# Side-chain swaps in an antibody Fv against a winged helix-turn-helix protein

The target is a winged helix-turn-helix domain-containing protein from Muribaculum intestinale, possibly just one domain of it: MVPIFTKFFYPVLKFLESGTVQNLKSAVLYVSDYFNLSDEDCQEKIKSGRATKVYDRVQWTMTYLKAAGLIISPKRGRYVITSKGKEVLNSDVTELNQKDLCKVSPEFEDFFHGKN

The starting Fv: VH: DVQLQESGPSLVKPSQTLSLTCSVTGDSIIGKEFSWIRKFPGNRLEYMGYVNAADDVYYNPSLKSRISITRDTSKNQYYLDLNSVTTEDTATYYCANWGLYYWGQGTLVTVSA VL: DIVLTQSPATLSVTPGNSVSLSCRASQSVGTDLHWYQQKSHESPRLLIKYATTRMSGIPSRFSGSGSGTDFTLSINSVETEDFGMYFCQQDDTDGWTFGGGTKLEIK

Predicted complex (target, then binder):
Amino acid sequence: MVPIFTKFFYPVLKFLESGTVQNLKSAVLYVSDYFNLSDEDCQEKIKSGRATKVYDRVQWTMTYLKAAGLIISPKRGRYVITSKGKEVLNSDVTELNQKDLCKVSPEFEDFFHGKN
Amino acid sequence: DVQLQESGPSLVKPSQTLSLTCSVTGDSIIGKEFSWIRKFPGNRLEYMGYVNAADDVYYNPSLKSRISITRDTSKNQYYLDLNSVTTEDTATYYCANWGLYYWGQGTLVTVSA
Amino acid sequence: DIVLTQSPATLSVTPGNSVSLSCRASQSVGTDLHWYQQKSHESPRLLIKYATTRMSGIPSRFSGSGSGTDFTLSINSVETEDFGMYFCQQDDTDGWTFGGGTKLEIK
Repeated sequence: MVPIFTKFFYPVLKFLESGTVQNLKSAVLYVSDYFNLSDEDCQEKIKSGRATKVYDRVQWTMTYLKAAGLIISPKRGRYVITSKGKEVLNSDVTELNQKDLCKVSPEFEDFFHGKN
Repeated sequence: DVQLQESGPSLVKPSQTLSLTCSVTGDSIIGKEFSWIRKFPGNRLEYMGYVNAADDVYYNPSLKSRISITRDTSKNQYYLDLNSVTTEDTATYYCANWGLYYWGQGTLVTVSA
Repeated sequence: DIVLTQSPATLSVTPGNSVSLSCRASQSVGTDLHWYQQKSHESPRLLIKYATTRMSGIPSRFSGSGSGTDFTLSINSVETEDFGMYFCQQDDTDGWTFGGGTKLEIK
């Protein structure tokens, strides 16, 4: 079964820890292995049918991690970890959720909660 | 500014489904996450659940699979369905962003025969 | 579920005096404790996030303190617009919960 969106935050960031530039396809392969997903899980589509659930959730995860300043996108579809992202991985955390991103990133808090 | 507005019936009969809409203006709900909360007579607040950017849901276990939270990004709305209601579901229902930083005005729903 | 116990249930105060409202958690929530005000016919308003951080636009007479299980909302020199309900809320783990509230009323 494909995990909920929140479960992707840590393994996607972990995948990028080496500091090399990576793409979405490589991230999808990494998390599919990380979660021990079946072929059926990897083929499951989102409601619109335009993408797999795994791909869609990796893509949203990149958006959130970028908004938090934990990664940057030097080129469309390419991602690399920042020093702030490495600091998060150097802590004792093994999971991340939306609240964790808010706590480490005022920019993410503004992005996520809005400007009221 | 982002604004949230609840709408739906003010009176629902027992055993029916309570259906509410949260209309969001001032920003798109795409990539955003939203919650439902209710306040019972006597001032008790209960967190009901949320829908996230990837259409996953969290539901309060106390609602025992009676709850459904969905959204329609083309209408910039998200929805609450609560099945098999009883008089104990009489409450003011609020929508809010995920972190509960801003809330709609609330809508009173009375469940009565 | 983490139970949040607020005390007192009702607090009567003369404007100009200072008050403290208590919220006690059944287990540690670290600093994941938030304070809301709700006036009659209004929606809840977030005052303090993460135990101590005052939200933008909230008067400096409001302050929060505590961590773990014992939390306090302090209102220095209560004003007439401060009367209403006050709730604490925790989001440390799944199953977010609210306290039962404290009613702040004029003495």

The site combines an aromatic patch (F5, W60, Y64) bordered by I4 and R57, a helical stretch carrying Q98, K99 and K103, and the C-terminal region from E109 onward. Binder residues are marked VH or VL and numbered sequentially along each chain; unmarked residues are the target's.

All structures and binding effects here are computed, and none is measured. Each candidate is built on the working design, the best so far, and compared with it.

## K99 and the aromatic patch

The first swap is VL D91→F in CDR-L3, where the aspartate makes a salt bridge and a backbone hydrogen bond with K99. Predicted binding rises, and this becomes the working design. The phenylalanine keeps the backbone bond and lies against K99. Lysine has a long hydrocarbon stem, and covering it may be worth more than the salt bridge, especially with VL D32 already pairing with the charge.

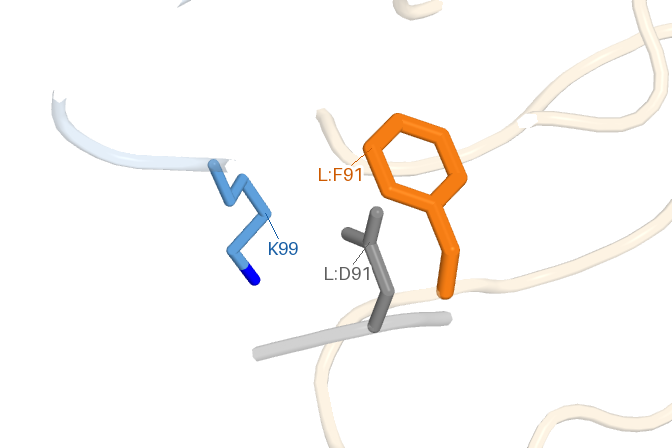
VL D91→F beside K99, with the old side chain gray, the new one orange and target residues blue. Only one of the repeated predictions is pictured each time, with dashes for its possible hydrogen bonds; the text follows the consensus of the predictions, so the two can differ.

Next, VH E33→I comes with VH A53→V. The CDR-H1 glutamate hydrogen-bonds to Y64 and Q98 and touches F112, while the CDR-H2 alanine meets W60 and Y64. According to the prediction, this candidate binds better, so both swaps carry forward. The isoleucine retains only F112, and the valine adds F5 to the alanine's partners. Removing a charge from among aromatic rings and filling a little space could each help, but neither swap is tested alone.

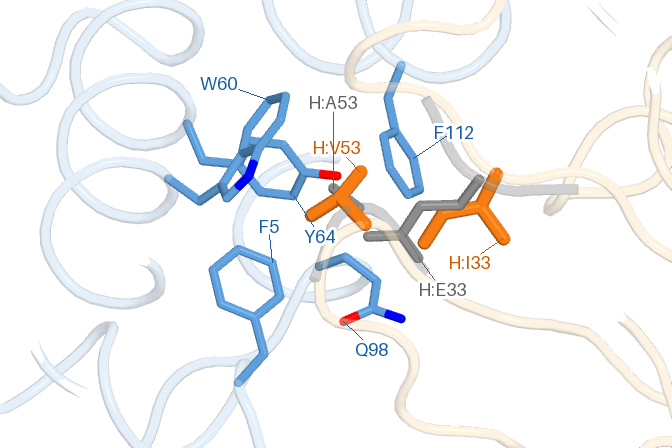
VH E33→I and VH A53→V with F5, W60, Y64, Q98 and F112.

## CDR-H2 and CDR-L2

VH N52→Q lengthens a side chain that rests against F5. It is predicted to be a major setback. The glutamine still touches F5 and gains a hydrogen bond to Q98, but VH A54 loses F5. The extra length may disturb how the loop sits.

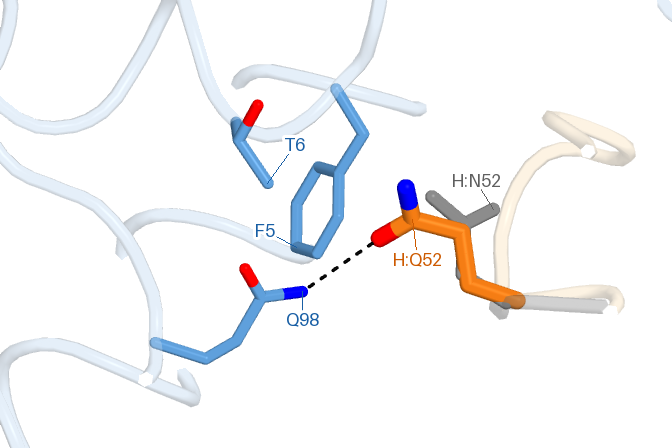
VH N52→Q with F5, T6 and Q98.

VL Y50→H replaces the CDR-L2 tyrosine that leans on K103. Modelled binding drops. The histidine trades K103 for a hydrogen bond to E109, and VL D92 gains a salt bridge to K99. These polar gains apparently do not repay the loss of a broad ring against the lysine.

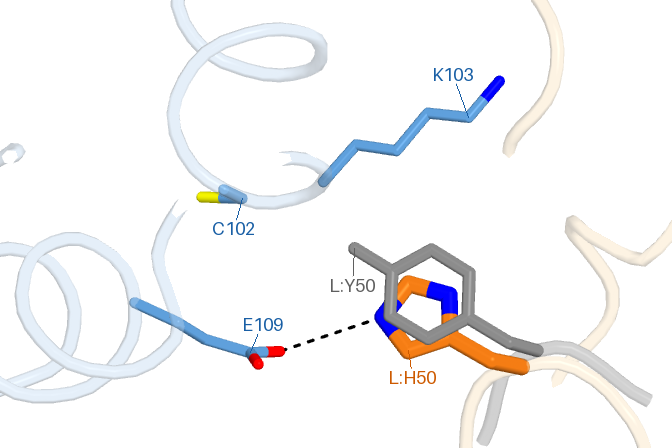
VL Y50→H with C102, K103 and E109.

VH N52→L tries a hydrophobic residue at the asparagine's contact with F5. The prediction has it binding far worse than the working design. Leucine only grazes F5 and Q98, and VH A54 again loses F5. Since polar and nonpolar replacements both suffer, the loop probably depends on asparagine's compact shape.

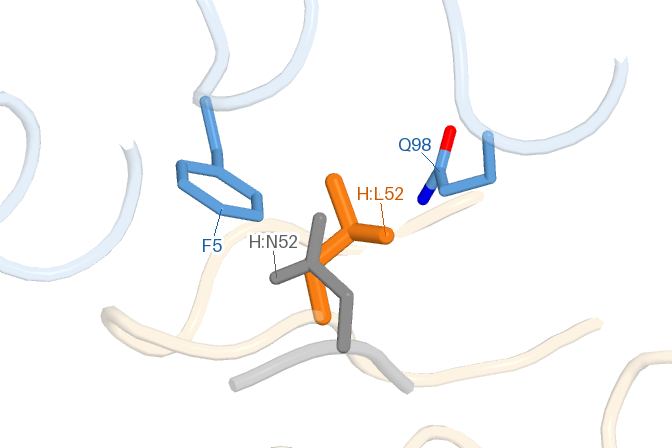
VH N52→L with F5 and Q98.

VH Y58→F removes the hydroxyl from a CDR-H2 residue with no lasting target contact. This is a predicted improvement and joins the working design. The phenylalanine makes no steady contact either, although elsewhere VH V2 reaches G114 and VH K32 reaches F112. Any effect is presumably indirect; the contacts don't reveal how it arises.

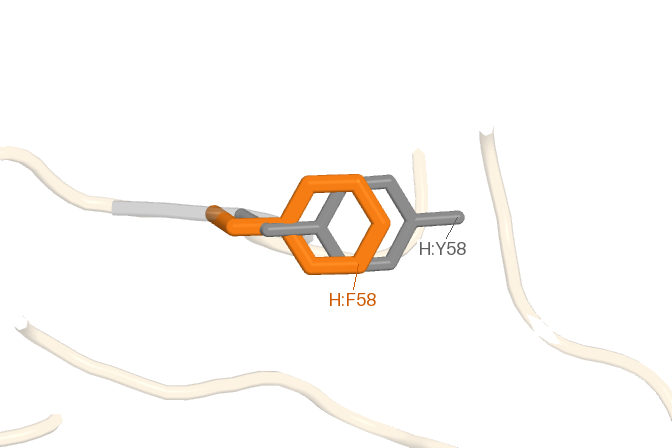
VH Y58→F, with no target residue near enough to draw.

The next candidate combines VH V53→P with the reversion VL F91→D. The valine touches F5, W60 and Y64, and the phenylalanine covers K99. Computed binding falls. Proline holds only W60, while the aspartate restores its salt bridge. Reduced nonpolar contact is a plausible cause, but this pair cannot apportion the loss.

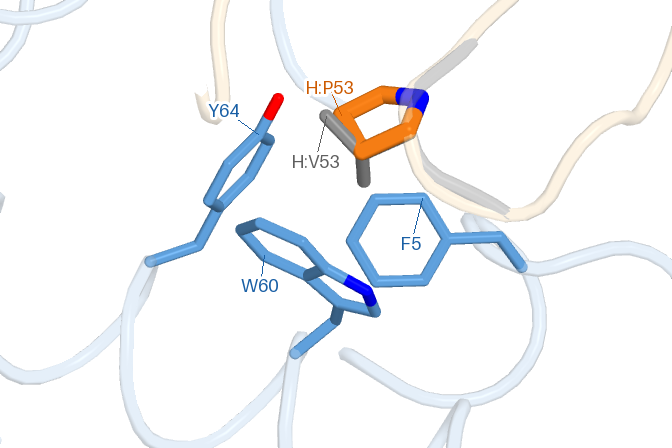
VH V53→P with F5, W60 and Y64.

## The central helix and neighbouring aromatics

VH W98→Q is paired with VL D32→Q. The CDR-H3 tryptophan spans Q98, K99 and F112, and the CDR-L1 aspartate forms salt bridges with K99 and K103. The variant is predicted to bind much more weakly. The VH glutamine keeps only F112, and the VL glutamine merely brushes the lysines. A large ring and a complementary charge disappear together, so either or both could be responsible.

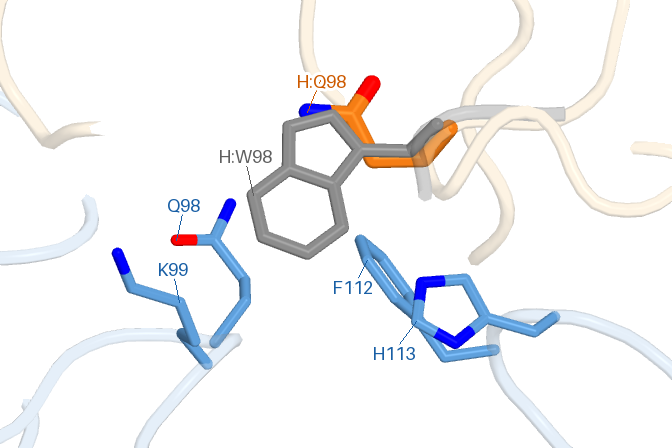
VH W98→Q with the target's Q98, K99, F112 and H113.

VH I33→V trims the side chain touching F112. In the model it is a wash, and isoleucine stays. Valine still reaches F112, suggesting that the extra carbon matters little.

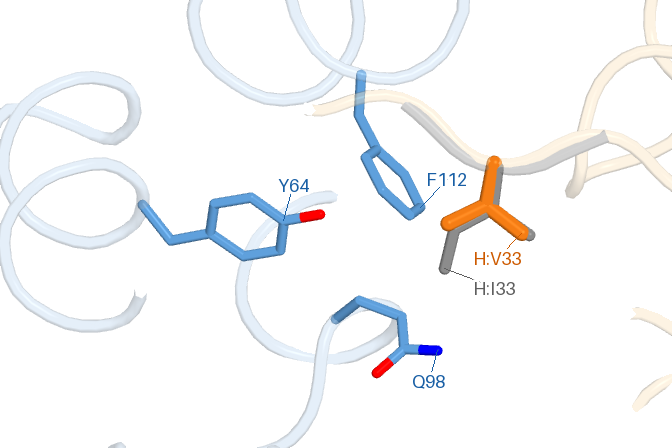
VH I33→V with Y64, Q98 and F112.

Now VH V53→P comes alone, replacing the valine set against F5, W60 and Y64. Predicted binding drops sharply. Proline keeps W60 and Y64 but misses F5, and VH A54 loses R57. Its rigid backbone may distort the loop. The loss is larger than when VL F91→D accompanied it, which the contacts don't explain.

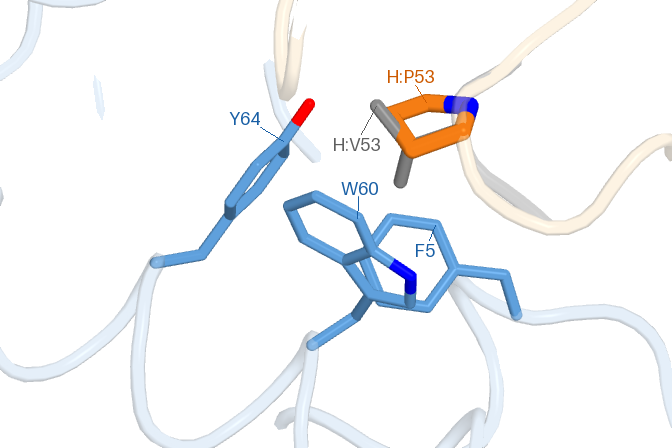
VH V53→P on its own, with F5, W60 and Y64.

VH G99→L adds a side chain where CDR-H3 hardly reaches H113. According to the prediction, it binds about as well as the working design, so glycine stays. Leucine does settle against H113, but VH V2 loses G114. There seems to be room here, with little reward for filling it.

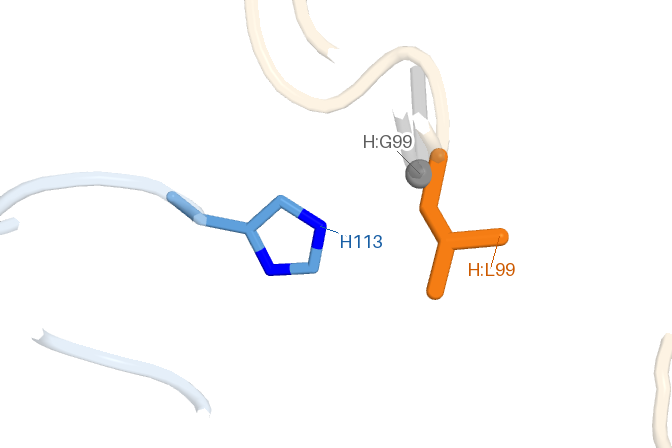
VH G99→L beside H113.

## Around F5 and R57

VH V53→F puts a ring in place of the valine contacting F5, W60 and Y64. This is a large predicted setback. The phenylalanine touches the same residues, but VH N52 loses F5, and more distant contacts with F112 and G114 vanish. The ring is probably too bulky and shifts the Fv.

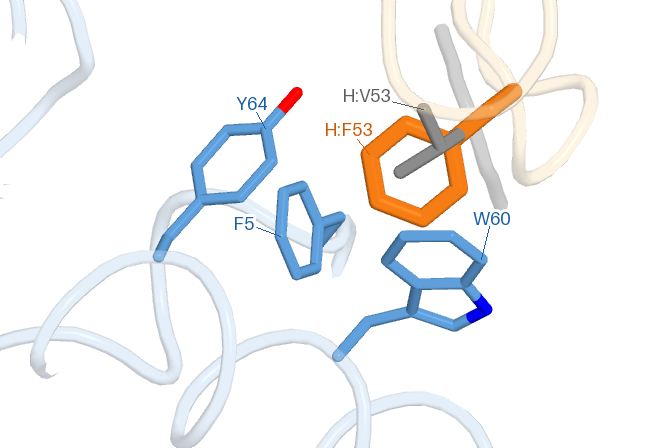
VH V53→F with F5, W60 and Y64.

VH D56→H changes a CDR-H2 aspartate that touches I4, hydrogen-bonds to the F5 backbone and forms a salt bridge with R57. Modelled binding falls steeply. Histidine keeps I4 and the backbone bond, and even hydrogen-bonds to R57, but the salt bridge is gone. A mostly neutral ring seems a poor substitute for a carboxylate beside arginine.

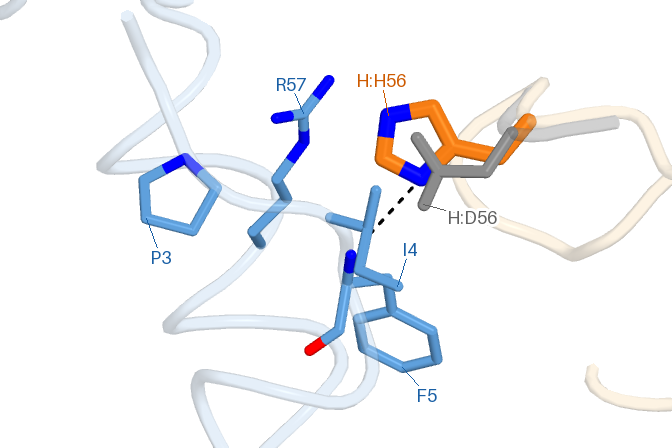
VH D56→H with P3, I4, F5 and R57.

VH D56→Y puts a larger ring at the same junction of I4, F5 and R57. The prediction makes this variant a far weaker binder. Tyrosine retains only I4. Both replacements remove charge and add bulk, so the position likely wants a small acid.

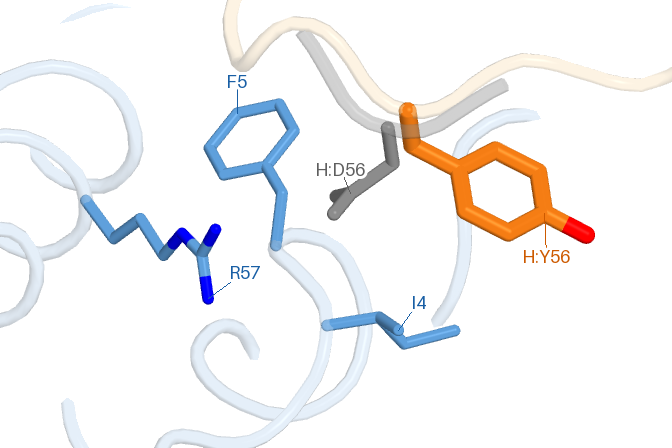
VH D56→Y with I4, F5 and R57.

VH V53→F returns alongside VL D32→G, changing both the valine on the aromatic patch and the acid paired with K99 and K103. The pair is predicted to be a severe setback. No reliable pose emerges, so new contacts cannot be described. The phenylalanine already does badly alone, leaving the glycine's share unknown.

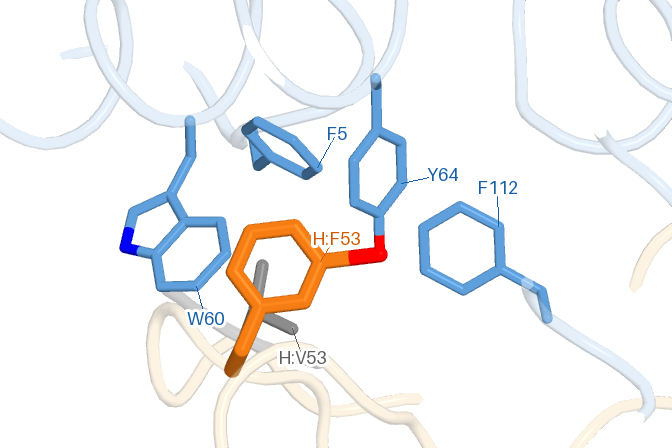
VH V53→F with F5, W60, Y64 and F112.

VH Y50→Q accompanies VH N52→Q in CDR-H2, where the tyrosine skims Q98 and the asparagine touches F5. Computed binding drops heavily. VH Q50 has no stable contact, while VH Q52 hydrogen-bonds to Q98 and leaves F5. Given its showing alone, VH N52→Q could account for the result.

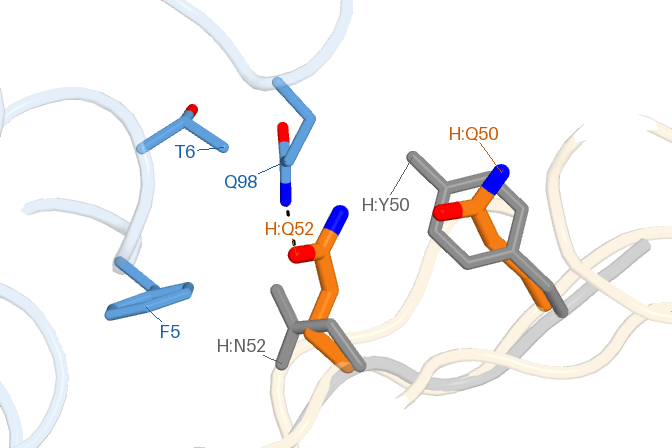
VH N52→Q and VH Y50→Q with F5, T6 and Q98.

## The whole interface

The best design carries VL D91→F, VH E33→I, VH A53→V and VH Y58→F. It has a confidently modelled interface and is predicted to bind far better than the start.

Its sequence: VH: DVQLQESGPSLVKPSQTLSLTCSVTGDSIIGKIFSWIRKFPGNRLEYMGYVNVADDVFYNPSLKSRISITRDTSKNQYYLDLNSVTTEDTATYYCANWGLYYWGQGTLVTVSA VL: DIVLTQSPATLSVTPGNSVSLSCRASQSVGTDLHWYQQKSHESPRLLIKYATTRMSGIPSRFSGSGSGTDFTLSINSVETEDFGMYFCQQFDTDGWTFGGGTKLEIK

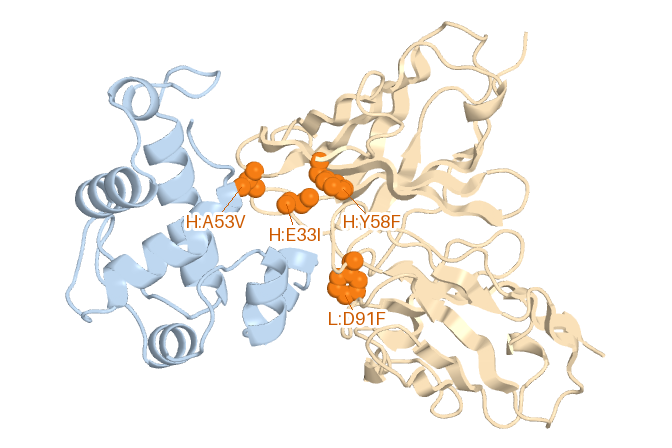
The whole final complex, with the target pale blue, the binder pale orange and side chains that differ from the start as orange spheres.

The predictions favor a closely fitted CDR-H2: compact asparagine at VH 52 against F5, valine at VH 53 among F5, W60 and Y64, and aspartate at VH 56 for R57. Around F112, they favor isoleucine or valine at VH 33. Phenylalanine beats tyrosine at VH 58, without touching the target.

For K99 and K103, the favored arrangement mixes rings and charge: phenylalanine at VL 91, tyrosine at VL 50, and the VH W98 and VL D32 pair, whose separate contributions remain unresolved. VH Y101 and VL K49 also meet E109 in the model, but are untested.

The swaps to avoid, going by these predictions, are bulkier residues at VH 52, proline or phenylalanine at VH 53, rings at VH 56, and histidine at VL 50. On this surface, a new hydrogen bond does not appear to make up for a poorer fit.